# Editing a minibinder against a Bacillales aminopeptidase

Target, an aminopeptidase from Bacillales: MYLNNYAKVIVNVGVTVEKGDLIKINFSSEHLPLVREISKEAYKNGAQFVSLSLRDSEIEKCRVRYLEDDFLEVYRNP

Starting binder: SIETYLLLVKLKKDDEETLIKITVIREDNGNITLDIGPGDEEDEELFEDDNYYSVSFEEDGETVTIKMKKLN

Predicted complex (target, then binder):
């Protein structure tokens, strides 16, 4: 599988995961298949934990949409 | 201390190219954060800079090239 080969290069050459590392991956939904392969390779290299944080464009649109209606006041960022 | 790296991953297959941008933050305590997203036009220009460390692999007409740059 070509995605697995990409993940191996990224993890072994690019990021260089070491035993015991704690890894957080922020990503967009279109990259989820690659993120899964990266996570697998990270665990194979001894990562202690891999945490995934998905950025979803539909949910981001919802936040912008609702904030414009109700939360555009100057003091909403205390 | 915190070390930040940019990985630009380019896939070449059948005259198609895809650029993926990975920002890597490595902390002294063993915490690693990856931010994965699409590469943009600025990232394409950075990819052509030969001053970066570069590793390439080829299999069945598909080439994966990774360029890495320390950001701080």
């Amino acid at each position: 599988m070509y995605l697995n080969n990409y993940a191996k290069v990224i993890v072994n050459v690019g990021v260089t995961v070491e035993k015991g590392d704690l890894i957080k991956i922020n990503f967009s939904s279109e990259h989820l298949p690659l993120v899964r392969e990266i996570s697998k390779e990270a665990y194979k290299n001894g990562a202690q934990f891999v945490s995934l944080s998905l950025r979803d464009s539909e949910i981001e649109k919802c936040r912008v949409r609702y904030l414009e209606d109700d939360f555009l006041e100057v003091y909403r960022n205390p | 201390s915190i070390e930040t790296y940019l990985l630009l991953v380019k896939l070449k297959k059948d005259d198609e190219e895809t650029l993926i941008k990975i920002t890597v933050i490595r902390e002294d305590n063993g915490n690693i954060t990856l931010d994965i997203g699409p590469g943009d036009e600025e990232d394409e220009e950075l990819f052509e800079d030969d001053n970066y460390y570069s590793v390439s692999f080829e299999e069945d007409g598909e080439t994966v090239t990774i360029k890495m740059k320390k950001l701080n």

All structures and outcomes described here were computed, not measured, and reflect an assessment of the predicted interface.

## Round 1: R26N

R26N, compared with the starting binder, was predicted to preserve affinity for the target. On the binder's second strand, R26 had formed a salt bridge with target D21 and hydrogen bonds to the backbone of V15 and T16. The short, neutral asparagine only grazed V15. Those polar contacts apparently contributed little, perhaps because water competes for them. The starting binder remained the parent sequence.

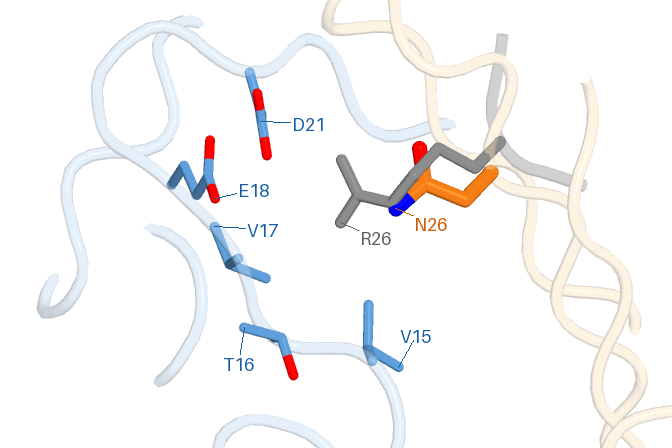
R26N near target V15, T16 and D21, with the old side chain in gray, the new one in orange and target residues in blue. In every panel, a dashed line is a polar contact in that particular model; some don't hold up in repeat predictions, and the text doesn't count them.

## Round 2: L34M/D35L/E62M

Introduced into the binder, L34M/D35L/E62M left predicted affinity about the same. On the third strand, M34 retained leucine's contacts with target V15 and I25 and also reached I38, while L35 traded a salt bridge with target R55 for contact with N26. On the fifth strand, M62 lay against target Y2 and Y6 but lost glutamate's hydrogen bond to Y6. Added packing may have offset the polar losses. The edits were not kept.

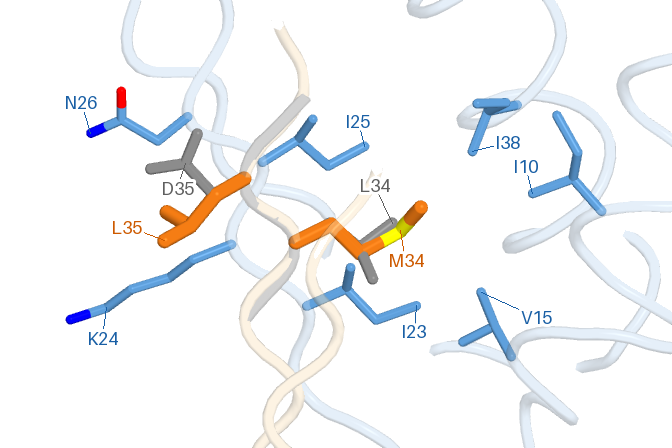
L34M and D35L beside target V15, I25, N26 and I38.

## Round 3: L7M/G30A/N31F

When L7M/G30A/N31F was applied, binding was expected to persist essentially unchanged. M7, on the first strand, touched target I10 in addition to G14. On the third strand, A30 preserved the backbone hydrogen bond to target L22, and F31 rested against that leucine, which asparagine had only brushed. The extra nonpolar contact brought no evident benefit, and the parent sequence stood.

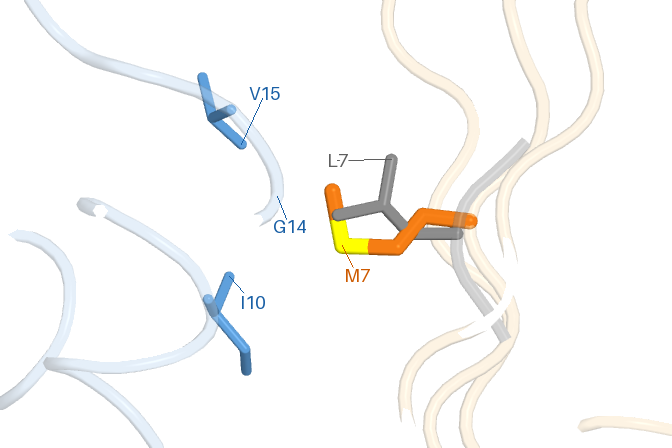
L7M beside target I10, G14 and V15.

## Round 4: R26H/D35P/E59D

With R26H/D35P/E59D in place, predicted binding stayed level. H26 kept a hydrogen bond to the backbone of target V15, but the salt bridge to D21 disappeared, as did the one from binder position 35 to target R55. On the fourth strand, D59 touched target Y2 instead of hydrogen bonding to N5. Neither salt bridge seemed essential in this background. The edits were set aside.

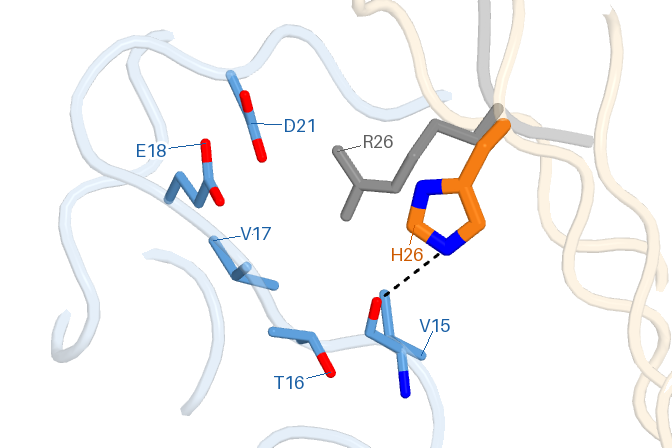
R26H near target V15, T16 and D21.

## Round 5: L7M/I36P/V64L

L7M/I36P/V64L, compared with the parent sequence, was predicted to reduce affinity and was dropped. M7 again reached target I10, and L64 on the fifth strand added target V9 to its contact with Y6. On the third strand, I36 had nestled against target I25 and H31 and paired its backbone with N26. Proline, which has no amide hydrogen to donate, lost these interactions, although it touched N26 and F27. Disrupted strand pairing was a plausible cause, but the edit was not tested alone.

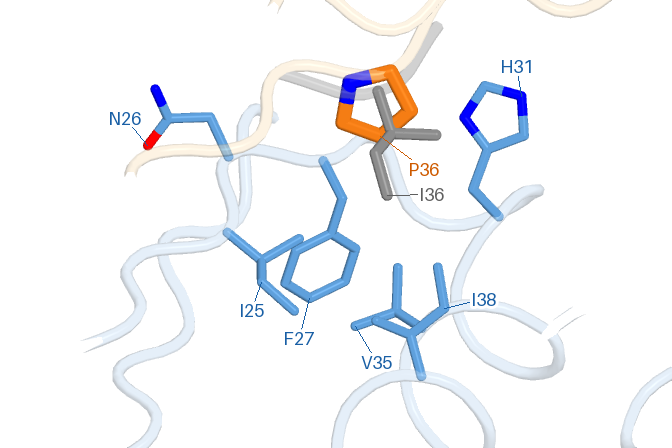
I36P among target I25, N26, F27 and H31.

## Round 6: I32V

Introduced into the binder, I32V gave an improved predicted affinity. On the third strand, I32 had contacted target V15, D21 and I23. Valine, one carbon smaller, retained only the D21 contact, along with the backbone hydrogen bonds to target L22 and K24. The contacts alone did not explain the gain, though a smaller β-branched side chain may have let the paired strands settle more comfortably. This variant became the parent sequence.

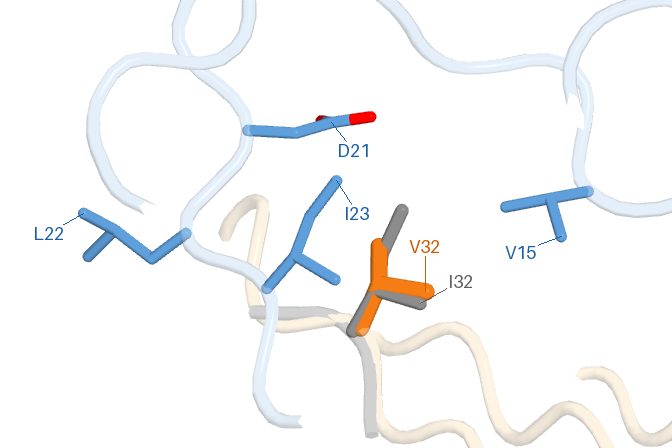
I32V beside target V15, D21, L22 and I23.

## Round 7: I22V/L34N/D35E

When I22V/L34N/D35E was applied, binding was expected to weaken sharply. Binder L34 had lain against target V15 and I25 while its backbone paired with K24 and N26, whereas asparagine made no stable contact. On the second strand, V22 met target V15 and I25 instead of I10, and E35 hydrogen bonded to target N26 in place of the R55 salt bridge. A polar amide facing a hydrophobic patch was the likeliest liability of the three. The parent sequence was retained.

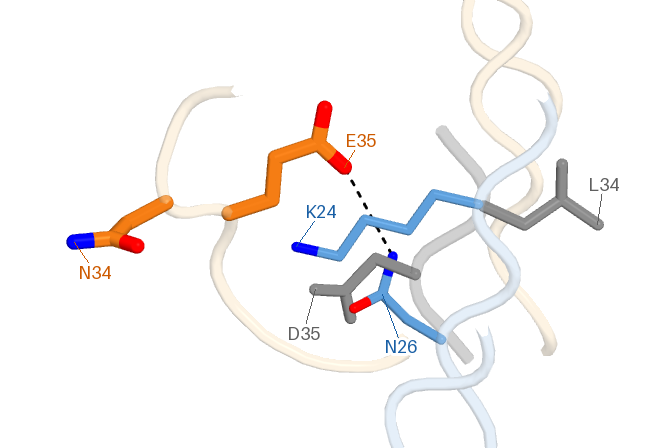
L34N and D35E near target K24 and N26, with the old binder superimposed on the new pose.

## Round 8: L11F/I66L/M68K

With L11F/I66L/M68K in place, predicted binding rose. F11, on the first strand, kept the contact with target Y6 and extended to target L34. On the fifth strand, L66 touched target I10 and G14 as well as V9. Methionine at binder position 68 had simply rested against target V13 and G14, but lysine hydrogen bonded to their backbones and to T16.

An amino group suits this spot, since carbonyls at the end of a helix lack their usual partners. The round did not separate that effect from the broader packing, and all three edits entered the parent sequence.

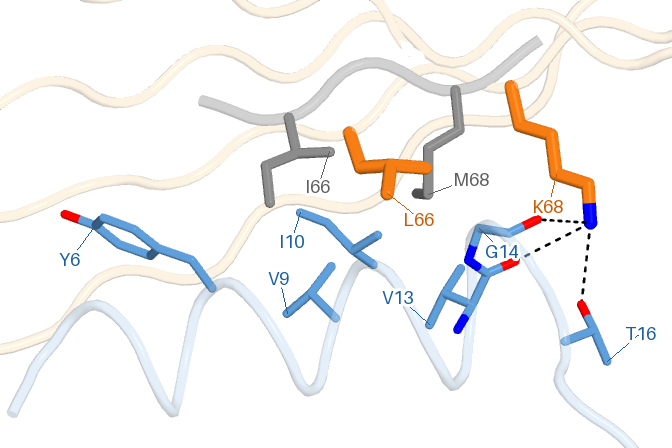
I66L and M68K beside target V9, I10, V13, G14 and T16.

## Round 9: L34V/E62I/L66A

L34V/E62I/L66A, compared with the parent sequence, was predicted to reduce affinity greatly. Binder V34 maintained the strand pairing but no longer reached target I23. I62 touched target Y2 without the hydrogen bond to Y6, and A66 scarcely met V9, where leucine had covered V9, I10 and G14. Thinner packing on both the target's strand and its helix probably contributed. None of the edits was kept.

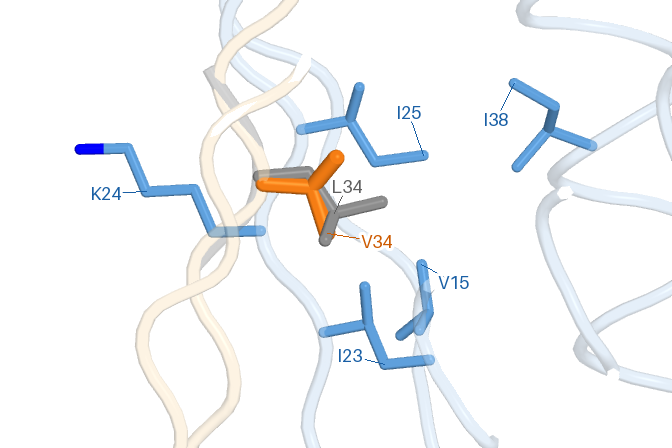
L34V facing target V15, I23 and I25.

## Round 10: I20G/R26K/V32L

Introduced into the binder, I20G/R26K/V32L severely compromised predicted affinity and was discarded. Glycine removed a second-strand side chain that had only skimmed target H31 and L34. K26 kept arginine's links to target T16 and E18 but lost D21. L32 touched more of the target than valine had, adding V15, V17 and I23, yet binder L34, L66 and K68 each lost a contact. Crowding at position 32 would fit round 6, although glycine could also have destabilized its own strand.

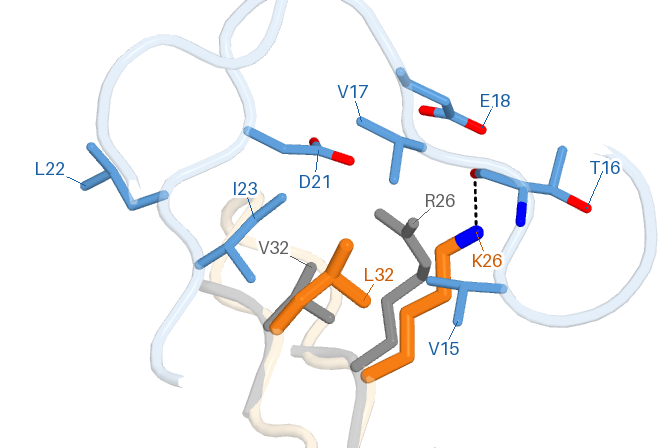
V32L and R26K near target V15, T16, V17, E18, D21 and I23.

## Round 11: E62M

When E62M was applied, binding was expected to weaken. Glutamate had lain against target Y2 and hydrogen bonded to Y6. Methionine, which cannot replace a carboxylate as an acceptor, retained only nonpolar contact with Y6. The same edit had passed without net cost in round 2, but there it had two companions and still touched Y2, so its effect appeared to depend on context. E62 stayed.

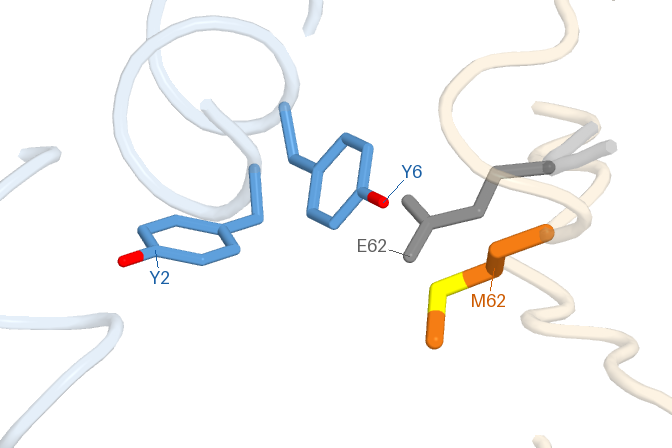
E62M beside target Y2 and Y6.

## Round 12: V55A

With V55A in place, predicted binding was about level. Alanine on the fourth strand gave up valine's contact with target V13, and binder Y53 and K68 lost their links to V13 too. Meanwhile, binder V9 gained contact with target I10, and binder V64 with target V9. The packing seemed to redistribute without net cost. The parent sequence was unchanged.

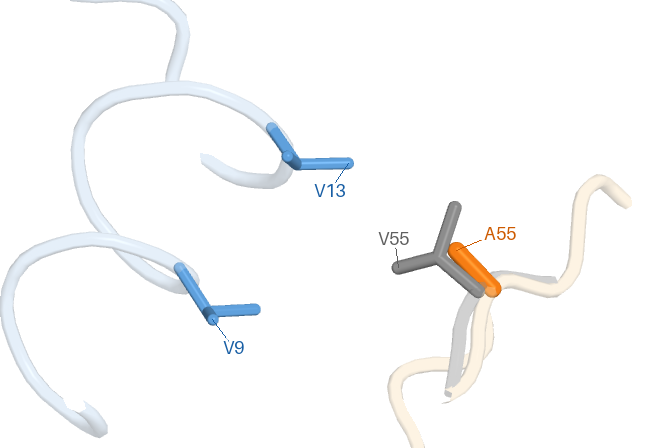
V55A near target V9 and V13.

## Round 13: V32D/Y53W/D60N

V32D/Y53W/D60N, compared with the parent sequence, was predicted to lower affinity substantially. D32 preserved the backbone pairing but placed a negative charge near target D21, and binder R26 lost its salt bridges to E18 and D21. W53 touched target V13 as tyrosine had, while the binder's loop position 60 stayed clear of the target. Charge repulsion was the most plausible explanation, though it was not isolated. The variant was set aside.

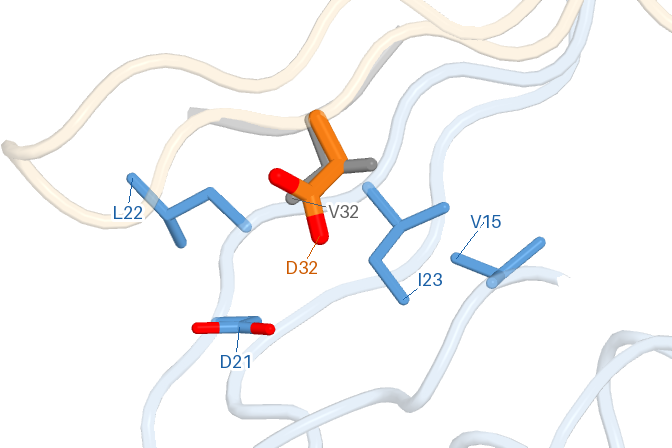
V32D beside target D21, L22 and I23.

## Round 14: Y53N

Introduced into the binder, Y53N diminished predicted affinity. The fourth-strand tyrosine had leaned on target V13, whereas asparagine made no lasting contact, and binder K68 lost its hydrogen bond to the V13 backbone. Because both contacts had also vanished harmlessly in round 12, their loss was an incomplete explanation. The aromatic ring may additionally have supported the binder's sheet. Y53 was retained.

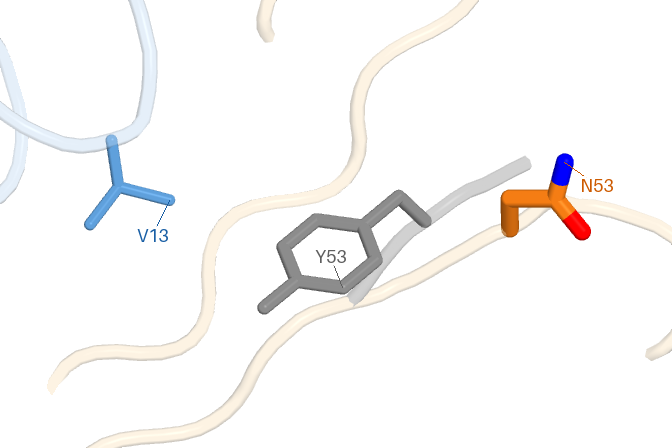
Y53N near target V13.

## Round 15: I20W/E59R/D60F

When I20W/E59R/D60F was applied, binding was expected to weaken markedly. W20 pressed against target H31 and L34, which isoleucine had only grazed. R59, like the glutamate before it, hardly met target N5, and F60 made no stable contact. Elsewhere, binder Y53 parted from target V13, and binder L66 from I10. The bulky indole might have shifted the sheet, but the contacts did not clearly account for so large a loss. The edits were dropped.

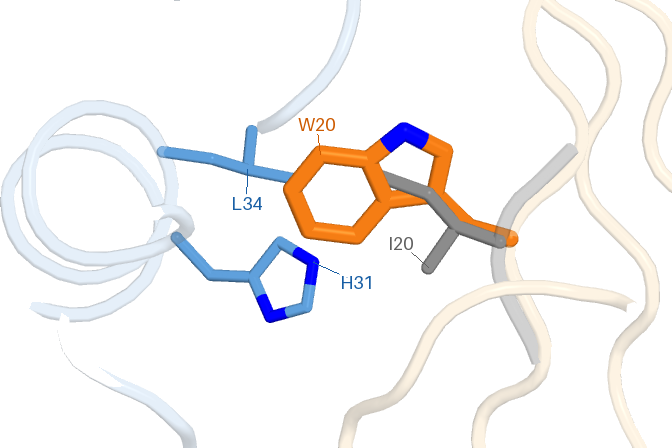
I20W beside target H31 and L34.

## Round 16: L7Q

With L7Q in place, predicted binding fell. Glutamine kept leucine's contact with target G14 and added a hydrogen bond to its backbone, while binder L34 lost contact with target I23. Since methionine had been tolerated in round 3, the site seemed to prefer a nonpolar side chain. The new bond may not have repaid the cost of stripping water from an amide. L7 remained.

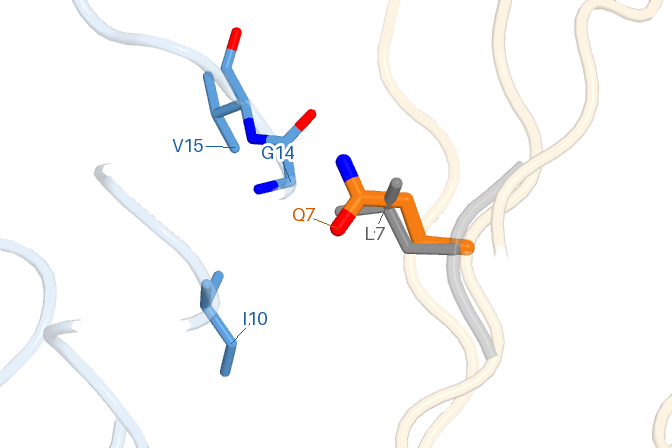
L7Q beside target I10, G14 and V15.

## Round 17: K68M

K68M, compared with the parent sequence, was predicted to reduce affinity. Methionine still touched target G14 but could not reproduce lysine's hydrogen bonds to T16 and the backbone of V13 and G14. By reversing a single edit from round 8, this round showed that lysine itself contributed in the model, probably by capping the end of the target helix. K68 was kept.

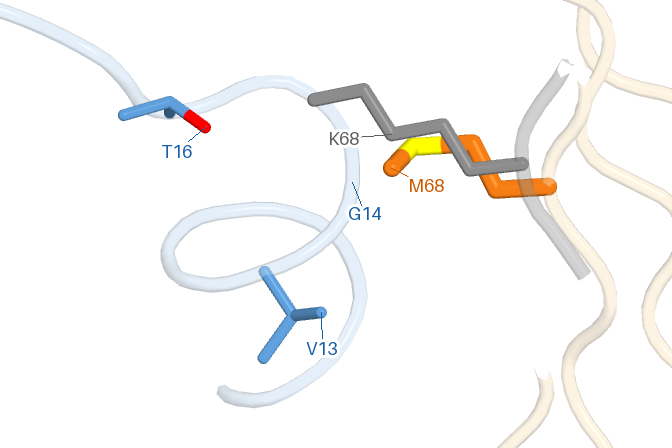
K68M near target V13, G14 and T16.

## Round 18: L34A/F57W/K68M

Introduced into the binder, L34A/F57W/K68M gave a lower predicted affinity. Binder A34 kept its backbone pairing but lost side-chain contact with target V15, I23 and I25, and M68 again lacked lysine's hydrogen bonds. On the fourth strand, W57 reached target Y6 and V9, where phenylalanine had no stable contact in this parent sequence. Because K68M alone was unfavorable, the effects of the other two edits remained unresolved. All three were discarded.

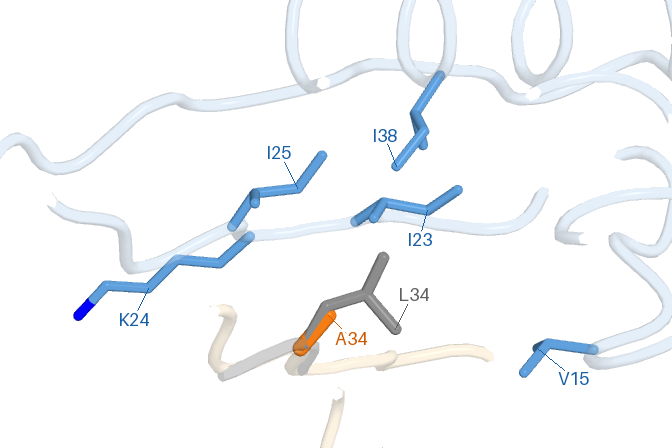
L34A facing target V15, I23 and I25.

## Round 19: I22K/G30V/D35W

When I22K/G30V/D35W was applied, binding was expected to weaken greatly. Binder K22 lost isoleucine's contact with target I10 and only brushed Y6. V30 kept the backbone bond to target L22 and added side-chain contact, while W35 exchanged the R55 salt bridge for contact with target N26. Other replacements at position 35 had been tolerated, so a charge facing the hydrophobic helix was a reasonable suspect, though added bulk could also have mattered. The parent sequence stood.

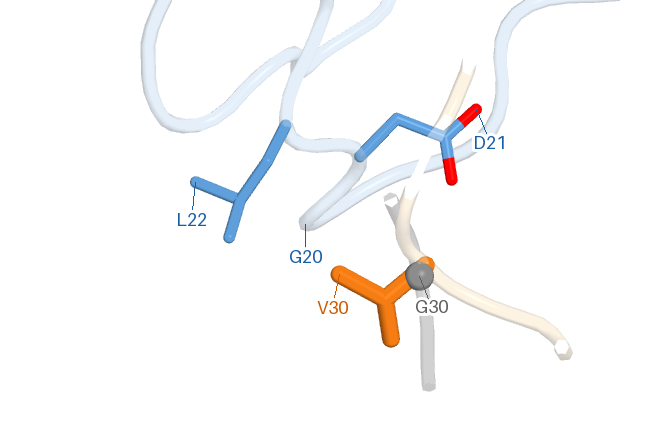
G30V near target G20, D21 and L22.

## The resulting design

The best design came from round 8 and carried L11F/I32V/I66L/M68K. Its interface was modelled with confidence, and its predicted binding was far better than that of the starting binder.

Final sequence: SIETYLLLVKFKKDDEETLIKITVIREDNGNVTLDIGPGDEEDEELFEDDNYYSVSFEEDGETVTLKKKKLN

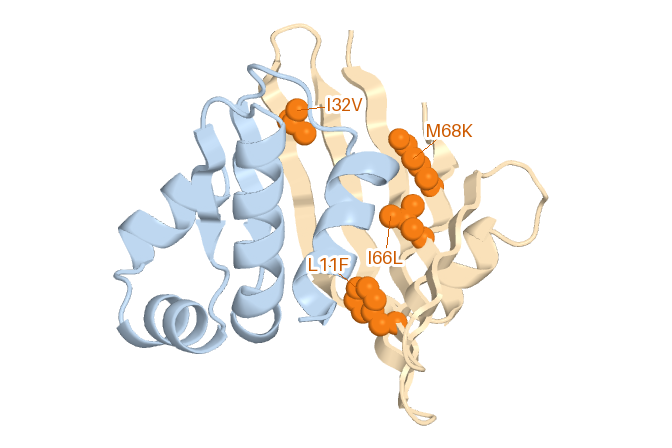
The final complex, with the target in pale blue, the binder in pale orange and the side chains that differ from the start as orange spheres.

## What this target wants from a binder

The predictions favored a binder strand paired with the target's L22–N26 strand through the backbones of binder positions 30, 32, 34 and 36. Valine was preferred to isoleucine at 32. A leucine-sized hydrophobic side chain at 34 covered target V15, I23 and I25, and isoleucine at 36 met target I25 and H31.

Across the target's first helix, the favored design presented nonpolar side chains at binder positions 7, 11, 22, 64 and 66, with an aromatic ring at 53 beside target V13. Polar groups were favored at the two ends of this surface: binder E62 at target Y2 and Y6, and binder K68 at the V13 and G14 backbone and T16. The salt bridges from binder R26 and D35 appeared dispensable, at least in the starting background.

Single edits argued against glutamine at 7, asparagine at 53 and methionine at 62 or 68. Combined edits suggested, less certainly, avoiding proline at 36, leucine or a negative charge at 32, small or polar residues at 34, alanine at 66, lysine at 22, and glycine or tryptophan at 20. Overall, the predictions favored side chains of fitting size and polarity over those that merely touched more of the target.